The target is a carboxymuconolactone decarboxylase family protein from a Gammaproteobacteria bacterium. The binder is a nanobody of 122 residues, and its three variable loops, CDR1, CDR2 and CDR3, are where every substitution below falls. Both chains are numbered sequentially from their first residue.

All structures and binding outcomes here are computed by models; none is measured.

Target sequence: MSWIDATQAPTALEAALAHRPELLARYRAFYGSFWADGLVPRRVLELCRLRVAAIHDCESEWLLRDAEVNLDADEQERLRAGEVEGFTGPERAALALAEQIPYGHHQVTDAQVEVATAAFGEPACVSLLTALAFFDVTCRLRLGLDLPAEPGVLDAPPLSNGALA

Starting nanobody: QVQLQESGGGLVQAGGSLRLSCAASGTINEDNGSGWYRQAPGKERELVAGIVSPSYTNYADSVKGRFTISRDNAKNTVYLQMNSLKPEDTAVYYCAVAEFSSEYVFYFDRYWGQGTQVTVSS

Predicted starting complex, target first:
Amino acid sequence: MSWIDATQAPTALEAALAHRPELLARYRAFYGSFWADGLVPRRVLELCRLRVAAIHDCESEWLLRDAEVNLDADEQERLRAGEVEGFTGPERAALALAEQIPYGHHQVTDAQVEVATAAFGEPACVSLLTALAFFDVTCRLRLGLDLPAEPGVLDAPPLSNGALA
Amino acid sequence: QVQLQESGGGLVQAGGSLRLSCAASGTINEDNGSGWYRQAPGKERELVAGIVSPSYTNYADSVKGRFTISRDNAKNTVYLQMNSLKPEDTAVYYCAVAEFSSEYVFYFDRYWGQGTQVTVSS
């Protein structure tokens, strides 16, 4: 933990990555860009992250929450169960991609990519697919490292200032 | 079936401004995607700006900081405010709405307006 900014409360995953400080720095830059650059709506990222965590049964990822996204108990229950009723059309398009990524890229169809592109545009769709793959990675790392499952704040930066929004 | 009618195009000198409007015959809200595309002669249609919610918009890099998309759900209307126009912005501008199926997540309908010409003279 000696290389982590003392003003930030690291997650268990960041604490583990701190054994490789240069890796942690690259992880923060890469993962943080999905949240900070505003290409994919932050709420959409959080919905998808939680759905991927639920698919993996990854409680250590599931118990974390983004500081800026508010989800009620009913929304959380639906995400846990894989029920998309009640989410908007764009949100359902993103969640459909989230359902496929943990099971392998061959199950993501051209039609699913086209729906997500219609909802968010091509640059955002590329970012969303990349983020989904990384949510899968973080779940696998947390499970593989047997990280503790405790409620906490997600290690994602706030949305960048108005120049990026 | 959503019908879209654009207005507000025309001829303007470089550095000028135009405001495009797109009136829809059906509901436009957070449950669908709305946006503006443009097509210059000999080029493919490209996304200019999209809006999902008041707090989520996206822009092509070439127009970021100069164009602003907005939506009035009560009027079922999408707007594109175009400032600091350049000759490179000359194109036919199309309003588009994407309607996402509630039953079939692999399916969407996209509706286009007829287009409105924007010509920016140097």
């Amino acid at each position: 933990m000696s290389w982590i900014d003392a003003t930030q409360a690291p997650t268990a995953l960041e604490a583990a990555l701190a054994h490789r400080p240069e890796l942690l720095a690259r992880y923060r830059a890469f993962y943080g860009s999905f949240w900070a650059d505003g290409l994919v709506p932050r709420r959409v990222l959080e919905l998808c992250r939680l759905r991927v965590a639920a698919i993996h049964d990854c409680e250590s990822e599931w118990l974390l929450r983004d500081a800026e996204v508010n989800l009620d108990a009913d929304e959380q229950e639906r995400l846990r169960a894989g029920e998309v009723e009640g989410f908007t059309g764009p949100e359902r398009a993103a969640l459909a991609l989230a359902e496929q990524i943990p099971y392998g890229h061959h199950q993501v169809t051209d039609a699913q990519v086209e729906v997500a592109t219609a909802a968010f545009g091509e640059p955002a769709c590329v970012s969303l697919l990349t983020a989904l793959a990384f949510f899968d990675v973080t779940c696998r790392l947390r499970l593989g490292l047997d990280l503790p499952a405790e409620p906490g704040v997600l290690d994602a930066p706030p949305l960048s200032n108005g120049a990026l929004a | 079936q959503v019908q879209l009618q654009e207005s507000g195009g025309g001829l303007v000198q470089a550095g000028g401004s135009l405001r495009l409007s797109c009136a829809a015959s059906g509901t436009i809200n957070e449950d669908n995607g709305s946006g503006w595309y443009r097509q210059a002669p000999g080029k493919e249609r490209e996304l200019v700006a999209g809006i999902v919610s008041p707090s989520y918009t996206n822009y092509a890099d070439s127009v970021k900081g100069r164009f602003t998309i907005s939506r009035d759900n009560a009027k079922n209307t999408v707007y594109l405010q175009m400032n600091s126009l350049k000759p490179e912005d000359t194109a036919v501008y199309y309003c588009a709405v994407a309607e996402f199926s509630s039953e079939y997540v692999f399916y969407f309908d996209r509706y286009w307006g007829q287009g409105t010409q924007v010509t920016v003279s140097s």

The starting design is the first parent. The model cannot place it on the target with any confidence, so there are no reliable contacts to describe yet. Each candidate is compared with the parent of the moment and replaces it only if it is predicted to bind better.

## Asn58Arg, Phe100Met and Val105Pro

Under Asn58Arg, Phe100Met and Val105Pro together, the predicted affinity of this binder moves downward. The starting design stays the parent.

Residue 58 is in CDR2, and residues 100 and 105 are in CDR3. None has a trustworthy contact before or after the change, so the structures don't explain the result. Proline does restrict a loop's backbone, which may hurt CDR3, but with three substitutions made at once the loss cannot be assigned to any one of them.

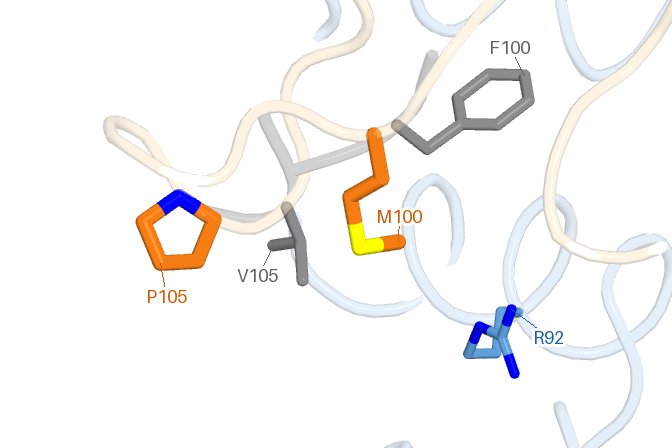
Phe100Met and Val105Pro in the binder, with the old side chains in gray, the new ones in orange and the target's Arg92 in blue. In every panel, a dashed line is a polar contact in that particular model; only those that persist from model to model count as bonds in the text.

## Val52Ile

Carrying Val52Ile, the binder is predicted to attach to the target more firmly. The substitution is kept, and this candidate becomes the parent.

Residue 52 is in CDR2. Valine there has no reliable contact, because the starting design has no reliable placement. With isoleucine the model settles on a definite one, in which the new side chain lies against the target's Pro90 and Phe120. Isoleucine is slightly larger than valine and just as greasy, so it probably fills this nonpolar spot better.

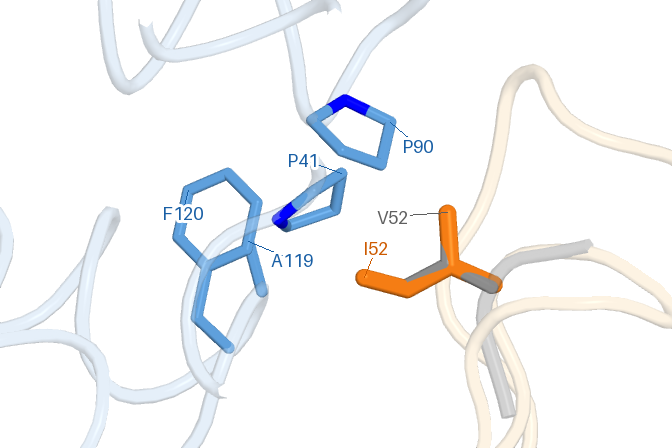
Val52Ile in the binder, beside the target's Pro41, Pro90, Ala119 and Phe120.

## Glu30Thr

Glu30Thr in the binder: a large predicted weakening of binding to the target. The parent keeps Glu30.

Glu30 is in CDR1 and makes only light contact with the target's Thr88 and Pro90. With threonine the model loses its confident placement altogether. Such slight contacts don't account for so large a drop. Threonine is shorter and has no negative charge, and either difference could matter.

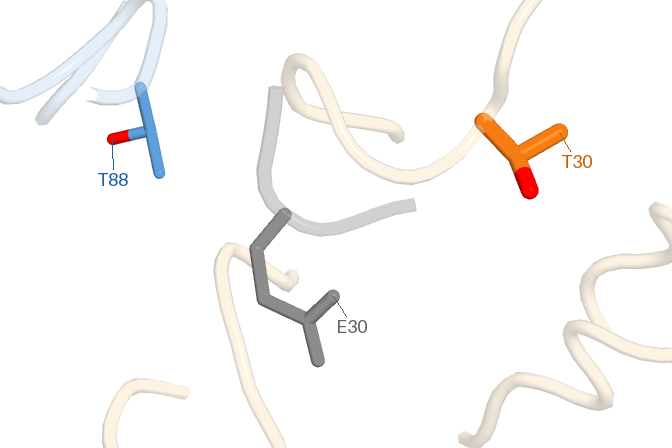
Glu30Thr in the binder, laid onto the parent's placement near the target's Thr88.

## Asp31Gln, Asn32His and Phe108Lys

Under Asp31Gln, Asn32His and Phe108Lys, the predicted affinity of this binder moves sharply downward. None of the three is carried forward.

In the parent, Asp31 in CDR1 forms a salt bridge with the target's Arg92, and its side chain also hydrogen-bonds to the backbone of Gly89. Its neighbor Asn32 only grazes Pro90. Phe108, in CDR3, rests against Glu114, Val115 and Ala118. In the candidate, none of these contacts can be placed with confidence. Lysine puts a charge where an aromatic ring had met Val115 and Ala118, which is a likely source of trouble, but the trial cannot separate its effect from those of the two CDR1 changes.

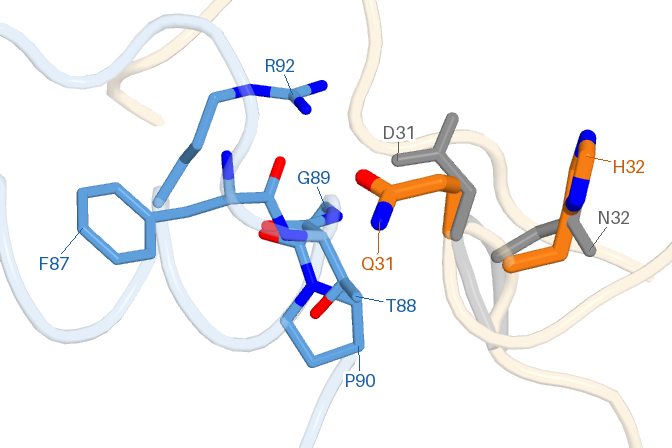
Asp31Gln and Asn32His in the binder, laid onto the parent's placement near the target's Phe87, Thr88, Gly89, Pro90 and Arg92.

## Phe108Met

Carrying Phe108Met, the binder is expected to attach to the target less firmly. The parent keeps Phe108.

This candidate tests the CDR3 position alone. The phenylalanine covers the target's Glu114, Val115 and Ala118; with methionine, the model no longer gives a reliable placement. Methionine is also nonpolar, so greasiness alone does not seem to be enough here. The likely difference is the broad, rigid aromatic ring, which a slim, flexible chain does not replace.

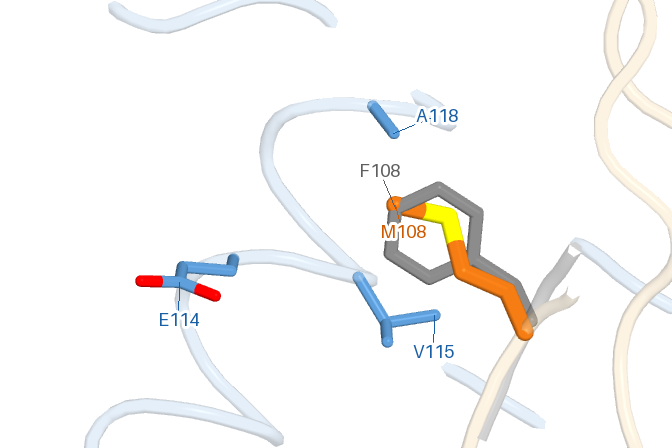
Phe108Met in the binder, facing the target's Glu114, Val115 and Ala118.

## Tyr56Phe, Phe106Gly and Phe108Tyr

Tyr56Phe, Phe106Gly and Phe108Tyr in the binder: together they are predicted to weaken binding to the target. The parent is unchanged.

Tyr56, in CDR2, lies against the target's Pro41, and its side chain hydrogen-bonds to the backbone of Arg42. In CDR3, Phe106 covers Gln112 and Phe108 covers Glu114, Val115 and Ala118. The candidate has no dependable contact at any of the three positions. Glycine has no side chain to replace the one at 106, which may contribute, but the blame cannot be divided among the three.

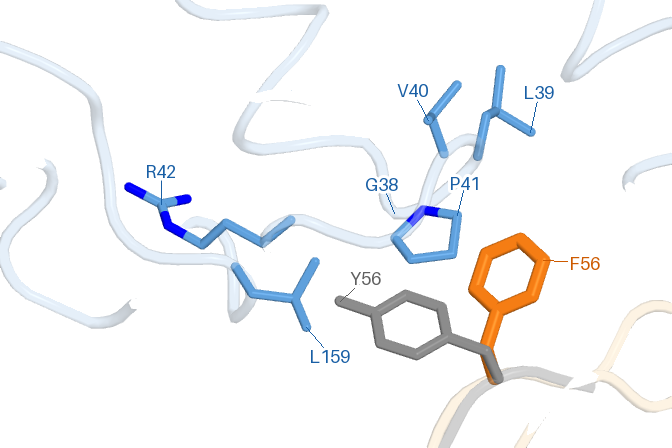
Tyr56Phe in the binder, near the target's Gly38, Leu39, Val40, Pro41, Arg42 and Leu159.

## Gly33Thr

Under Gly33Thr, the predicted affinity of this binder moves strongly upward. The threonine is kept, and this candidate is the new parent.

Residue 33 is in CDR1. Glycine has no side chain and makes no lasting contact with the target. Threonine rests against the target's Ala119, and its side chain hydrogen-bonds to that residue's backbone. Elsewhere, the hydrogen bond from the binder's Tyr56 moves from the backbone of Arg42 to that of Leu39, and the tyrosine now also lies against Leu39. A small side chain that is partly polar and partly greasy seems to suit this spot, where it can do both jobs at once.

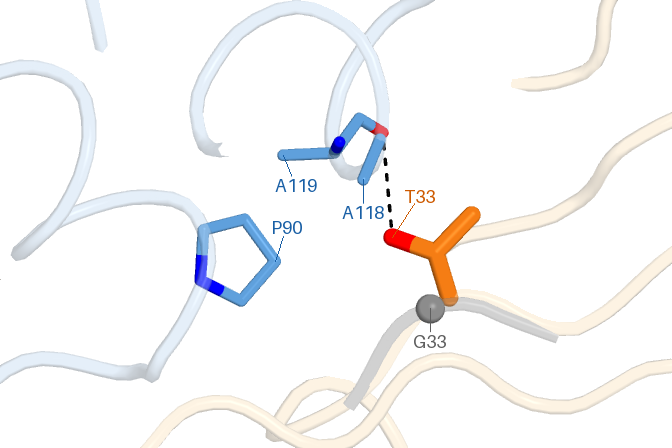
Gly33Thr in the binder, beside the target's Pro90, Ala118 and Ala119.

## Tyr56Phe, Glu99Arg and Phe106Asp

Carrying Tyr56Phe, Glu99Arg and Phe106Asp, the binder is predicted to attach to the target more firmly. All three are kept, and this candidate becomes the parent.

Before the change, Tyr56 in CDR2 touches the target's Leu39, Val40, Pro41 and Phe120, and hydrogen-bonds to the backbone of Leu39. Phenylalanine gives up that bond and the contact with Phe120 but stays against Leu39, Val40 and Pro41. In CDR3, Phe106 lies on Ala96 and Gln112, while its replacement, aspartate, sits against Ala111. Residue 99, also in CDR3, has no lasting target contact as glutamate or as arginine. Phenylalanine at 56 plausibly suits its greasy neighbors, but the contacts do not show which substitution brings the gain.

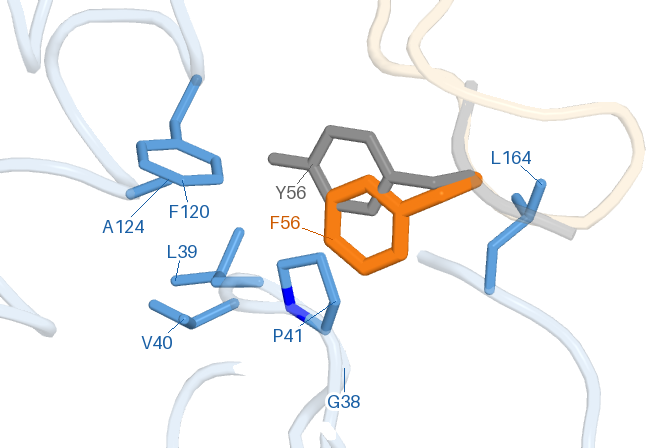
Tyr56Phe in the binder, near the target's Gly38, Leu39, Val40, Pro41, Phe120, Ala124 and Leu164.

## Glu30Asp

Glu30Asp in the binder: predicted to leave binding to the target about as it is. With no gain, the parent keeps Glu30.

This returns to the CDR1 position where threonine was tried. Aspartate is one carbon shorter than glutamate but carries the same negative charge, and it keeps the same light contact with the target's Thr88 and Pro90. Taken with the large loss for threonine, this suggests that an acidic residue is useful here, though the contacts do not show what the charge is doing.

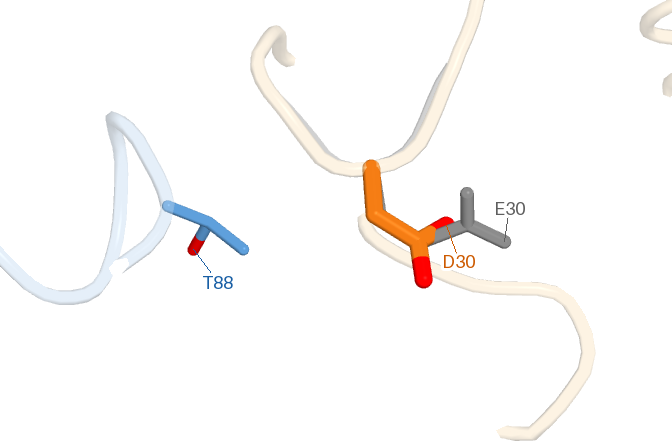
Glu30Asp in the binder, near the target's Thr88.

## Thr57Met

Under Thr57Met, the predicted affinity of this binder moves downward. The parent keeps Thr57.

Residue 57 is in CDR2, next to Phe56. Neither threonine nor methionine makes a lasting contact with the target, so the contacts do not explain the loss. Methionine is longer and greasier, and it gains no partner on the target in return.

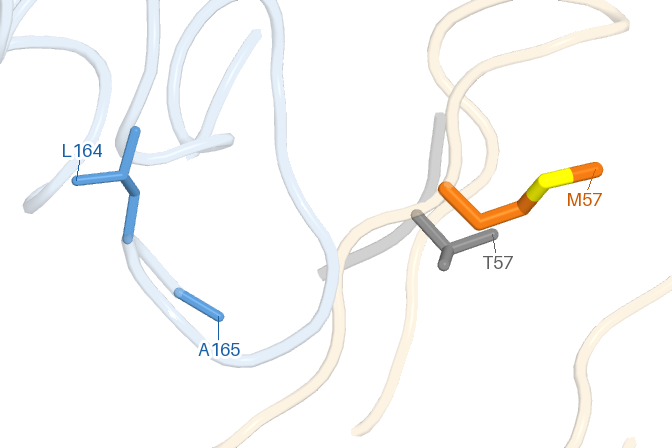
Thr57Met in the binder, with the target's Leu164 and Ala165 nearby.

## Tyr107Ala

Carrying Tyr107Ala, the binder is predicted to attach to the target about as firmly as before. The parent keeps Tyr107.

Residue 107 is in CDR3, between two residues that do meet the target. The tyrosine only brushes the target's Val115, and alanine does the same. Removing the whole ring costs nothing noticeable, presumably because the ring does little at the interface.

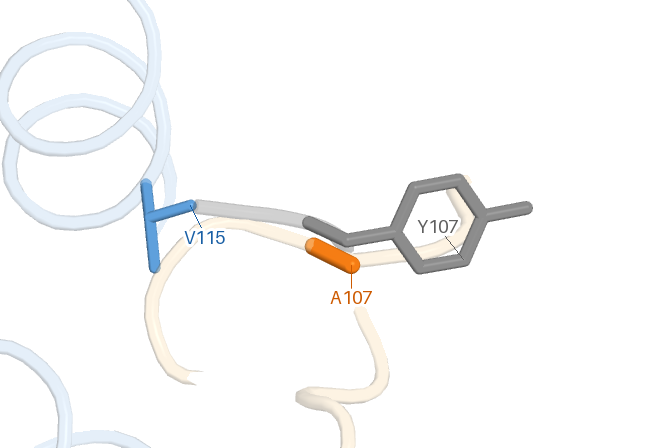
Tyr107Ala in the binder, near the target's Val115.

## Ser34Ala, Ser101Asp and Tyr104Asn

Ser34Ala, Ser101Asp and Tyr104Asn in the binder: as a set, they are predicted to weaken binding to the target. The parent is unchanged.

Ser34, in CDR1, and Tyr104, in CDR3, have no lasting contact with the target before or after. Residue 101, in CDR3, hydrogen-bonds to the target's Arg92 through its own backbone, and that bond survives the change of side chain. Nearby, Glu30 comes to rest on Thr88, and the hydrogen bond from Thr33 shifts from the backbone of Ala119 to that of Ala118. These small movements do not clearly explain the loss, and no single substitution can be blamed.

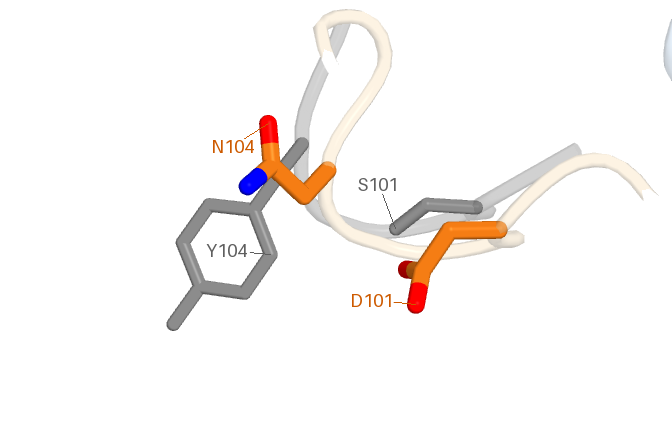
Ser101Asp and Tyr104Asn in the binder, with no target residue close enough to be drawn.

## Asp31Gly, Phe56Gln and Arg110Phe

Under Asp31Gly, Phe56Gln and Arg110Phe, the predicted affinity of this binder moves sharply downward. The parent keeps all three original residues.

In the parent, Asp31 in CDR1 pairs with the target's Arg92 and hydrogen-bonds to the backbone of Gly89. Phe56, in CDR2, covers Leu39, Val40 and Pro41. Arg110, in CDR3, only grazes Ala118. The candidate has no confident placement, so all of these contacts are lost from view. Glutamine is a polar side chain facing a greasy patch, which may well hurt, but the other two changes could share the cost.

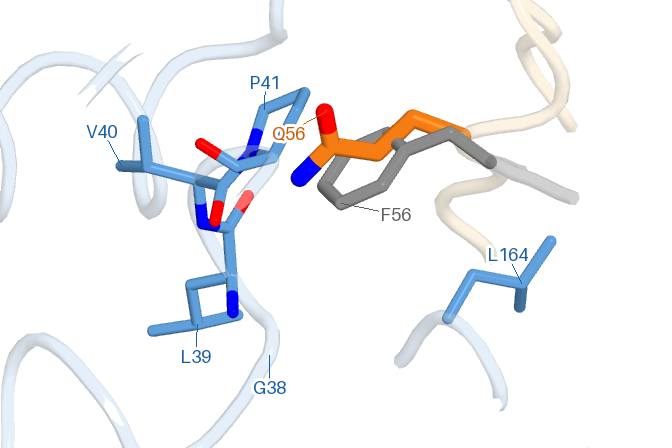
Phe56Gln in the binder, laid onto the parent's placement near the target's Gly38, Leu39, Val40, Pro41 and Leu164.

## Phe100Met, Tyr107Phe and Phe108Leu

Carrying Phe100Met, Tyr107Phe and Phe108Leu, the binder is predicted to attach to the target far less firmly. The parent is unchanged.

All three positions are in CDR3. Phe100 lies across the target's Gly89, Pro90, Val115, Ala118 and Ala119; methionine keeps Gly89, Val115 and Ala119 but loses the other two. Its backbone hydrogen bond to Arg92 remains. At 108, leucine stays on Glu114 and Ala118 but no longer reaches Val115. Residue 107 brushes Val115 either way. The likeliest reason is that two aromatic rings give way to side chains that cover less of the target, though the trial does not say which matters more.

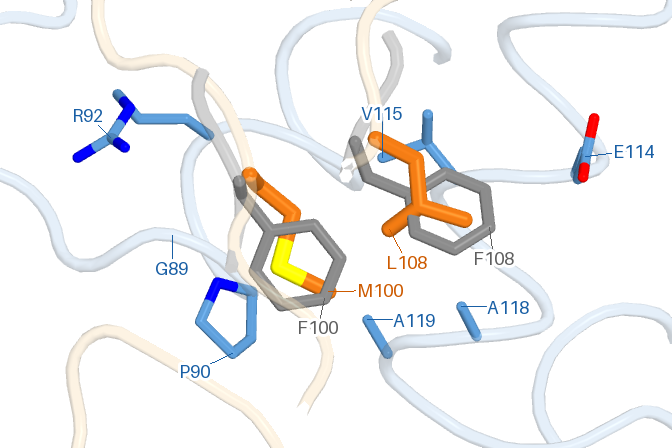
Phe100Met and Phe108Leu in the binder, against the target's Gly89, Pro90, Arg92, Glu114, Val115, Ala118 and Ala119.

## Ser55Asp

Ser55Asp in the binder: predicted to leave binding to the target roughly unchanged. The parent keeps Ser55.

Residue 55 is in CDR2, beside Phe56. Neither serine nor aspartate makes a lasting contact with the target, which fits the flat result. The added negative charge apparently meets nothing that strongly favors or opposes it.

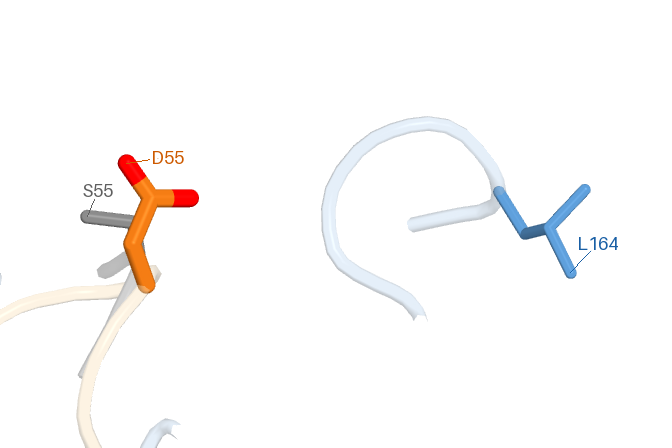
Ser55Asp in the binder, with the target's Leu164 nearby.

## Asp31Asn

Under Asp31Asn, the predicted affinity of this binder hardly moves. With no gain, the parent keeps Asp31.

Asparagine is nearly the same size as aspartate but has no charge. The salt bridge to the target's Arg92 and the hydrogen bond to the backbone of Gly89 both disappear, and the new side chain rests on Thr88 instead. The salt bridge therefore looks less important than it appears in the structure; the new contact may make up for part of its loss.

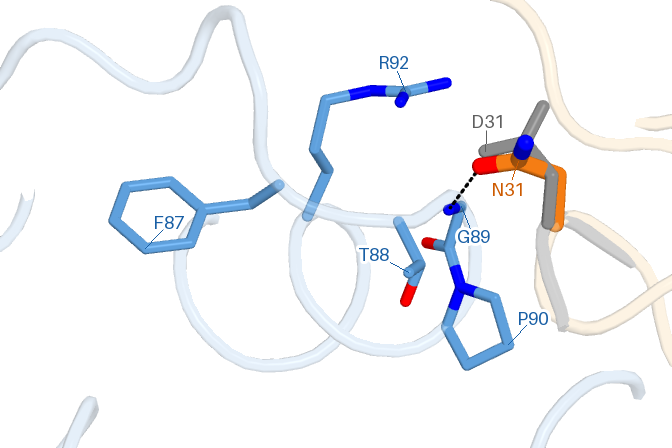
Asp31Asn in the binder, near the target's Phe87, Thr88, Gly89, Pro90 and Arg92.

## The best design and what this target wants

The best design is the parent that emerged from the Tyr56Phe, Glu99Arg and Phe106Asp candidate. It also carries Val52Ile and Gly33Thr, and it is predicted to bind far better than the starting design, with a confident placement.

Final nanobody: QVQLQESGGGLVQAGGSLRLSCAASGTINEDNTSGWYRQAPGKERELVAGIISPSFTNYADSVKGRFTISRDNAKNTVYLQMNSLKPEDTAVYYCAVARFSSEYVDYFDRYWGQGTQVTVSS

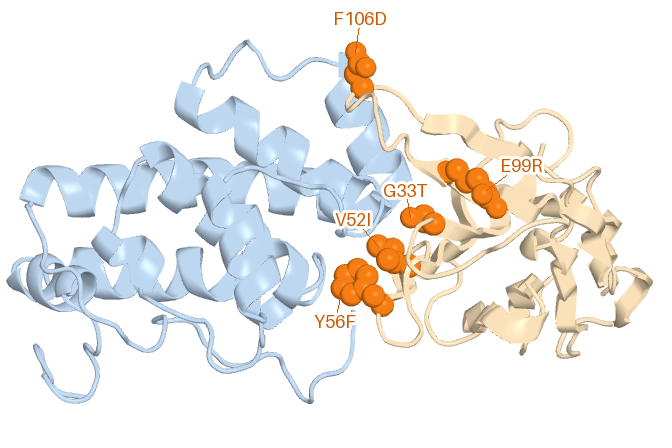
The whole predicted complex, with the target in pale blue, the binder in pale orange and the side chains that differ from the starting design shown as orange spheres.

The predictions favor a binder that covers a largely greasy surface with well-fitted nonpolar side chains. In CDR3, Phe108 belongs on the target's Glu114, Val115 and Ala118. Methionine alone is worse there, and lysine, tyrosine and leucine all appear in losing sets. Phe100 spans Gly89, Pro90, Val115, Ala118 and Ala119, and an aromatic ring seems best there too, although methionine was tried only alongside other changes.

In CDR2, isoleucine at 52 suits Pro90 and Phe120. Phenylalanine at 56 fits against Leu39, Val40 and Pro41; it appears in one winning set and one losing set, so its own effect remains open, and polar glutamine there looks risky. In CDR1, threonine at 33 is the clearest single gain, adding both a hydrogen bond and a nonpolar contact at Ala119.

Charge needs more care. An acidic residue at 30 is favored over threonine, while at 31 asparagine does about as well as aspartate despite losing the salt bridge to Arg92. Aspartate at 106 is acceptable within its winning set, but its separate value is unknown.

Some positions have room to change: Tyr107 can become alanine, and Ser55 can become aspartate, at little predicted cost. Lack of contact is no guarantee of freedom, though, since Thr57Met is predicted to weaken binding without touching the target. Above all, the predictions advise against trimming or charging the CDR3 ring at 108, and against altering several contact residues at once.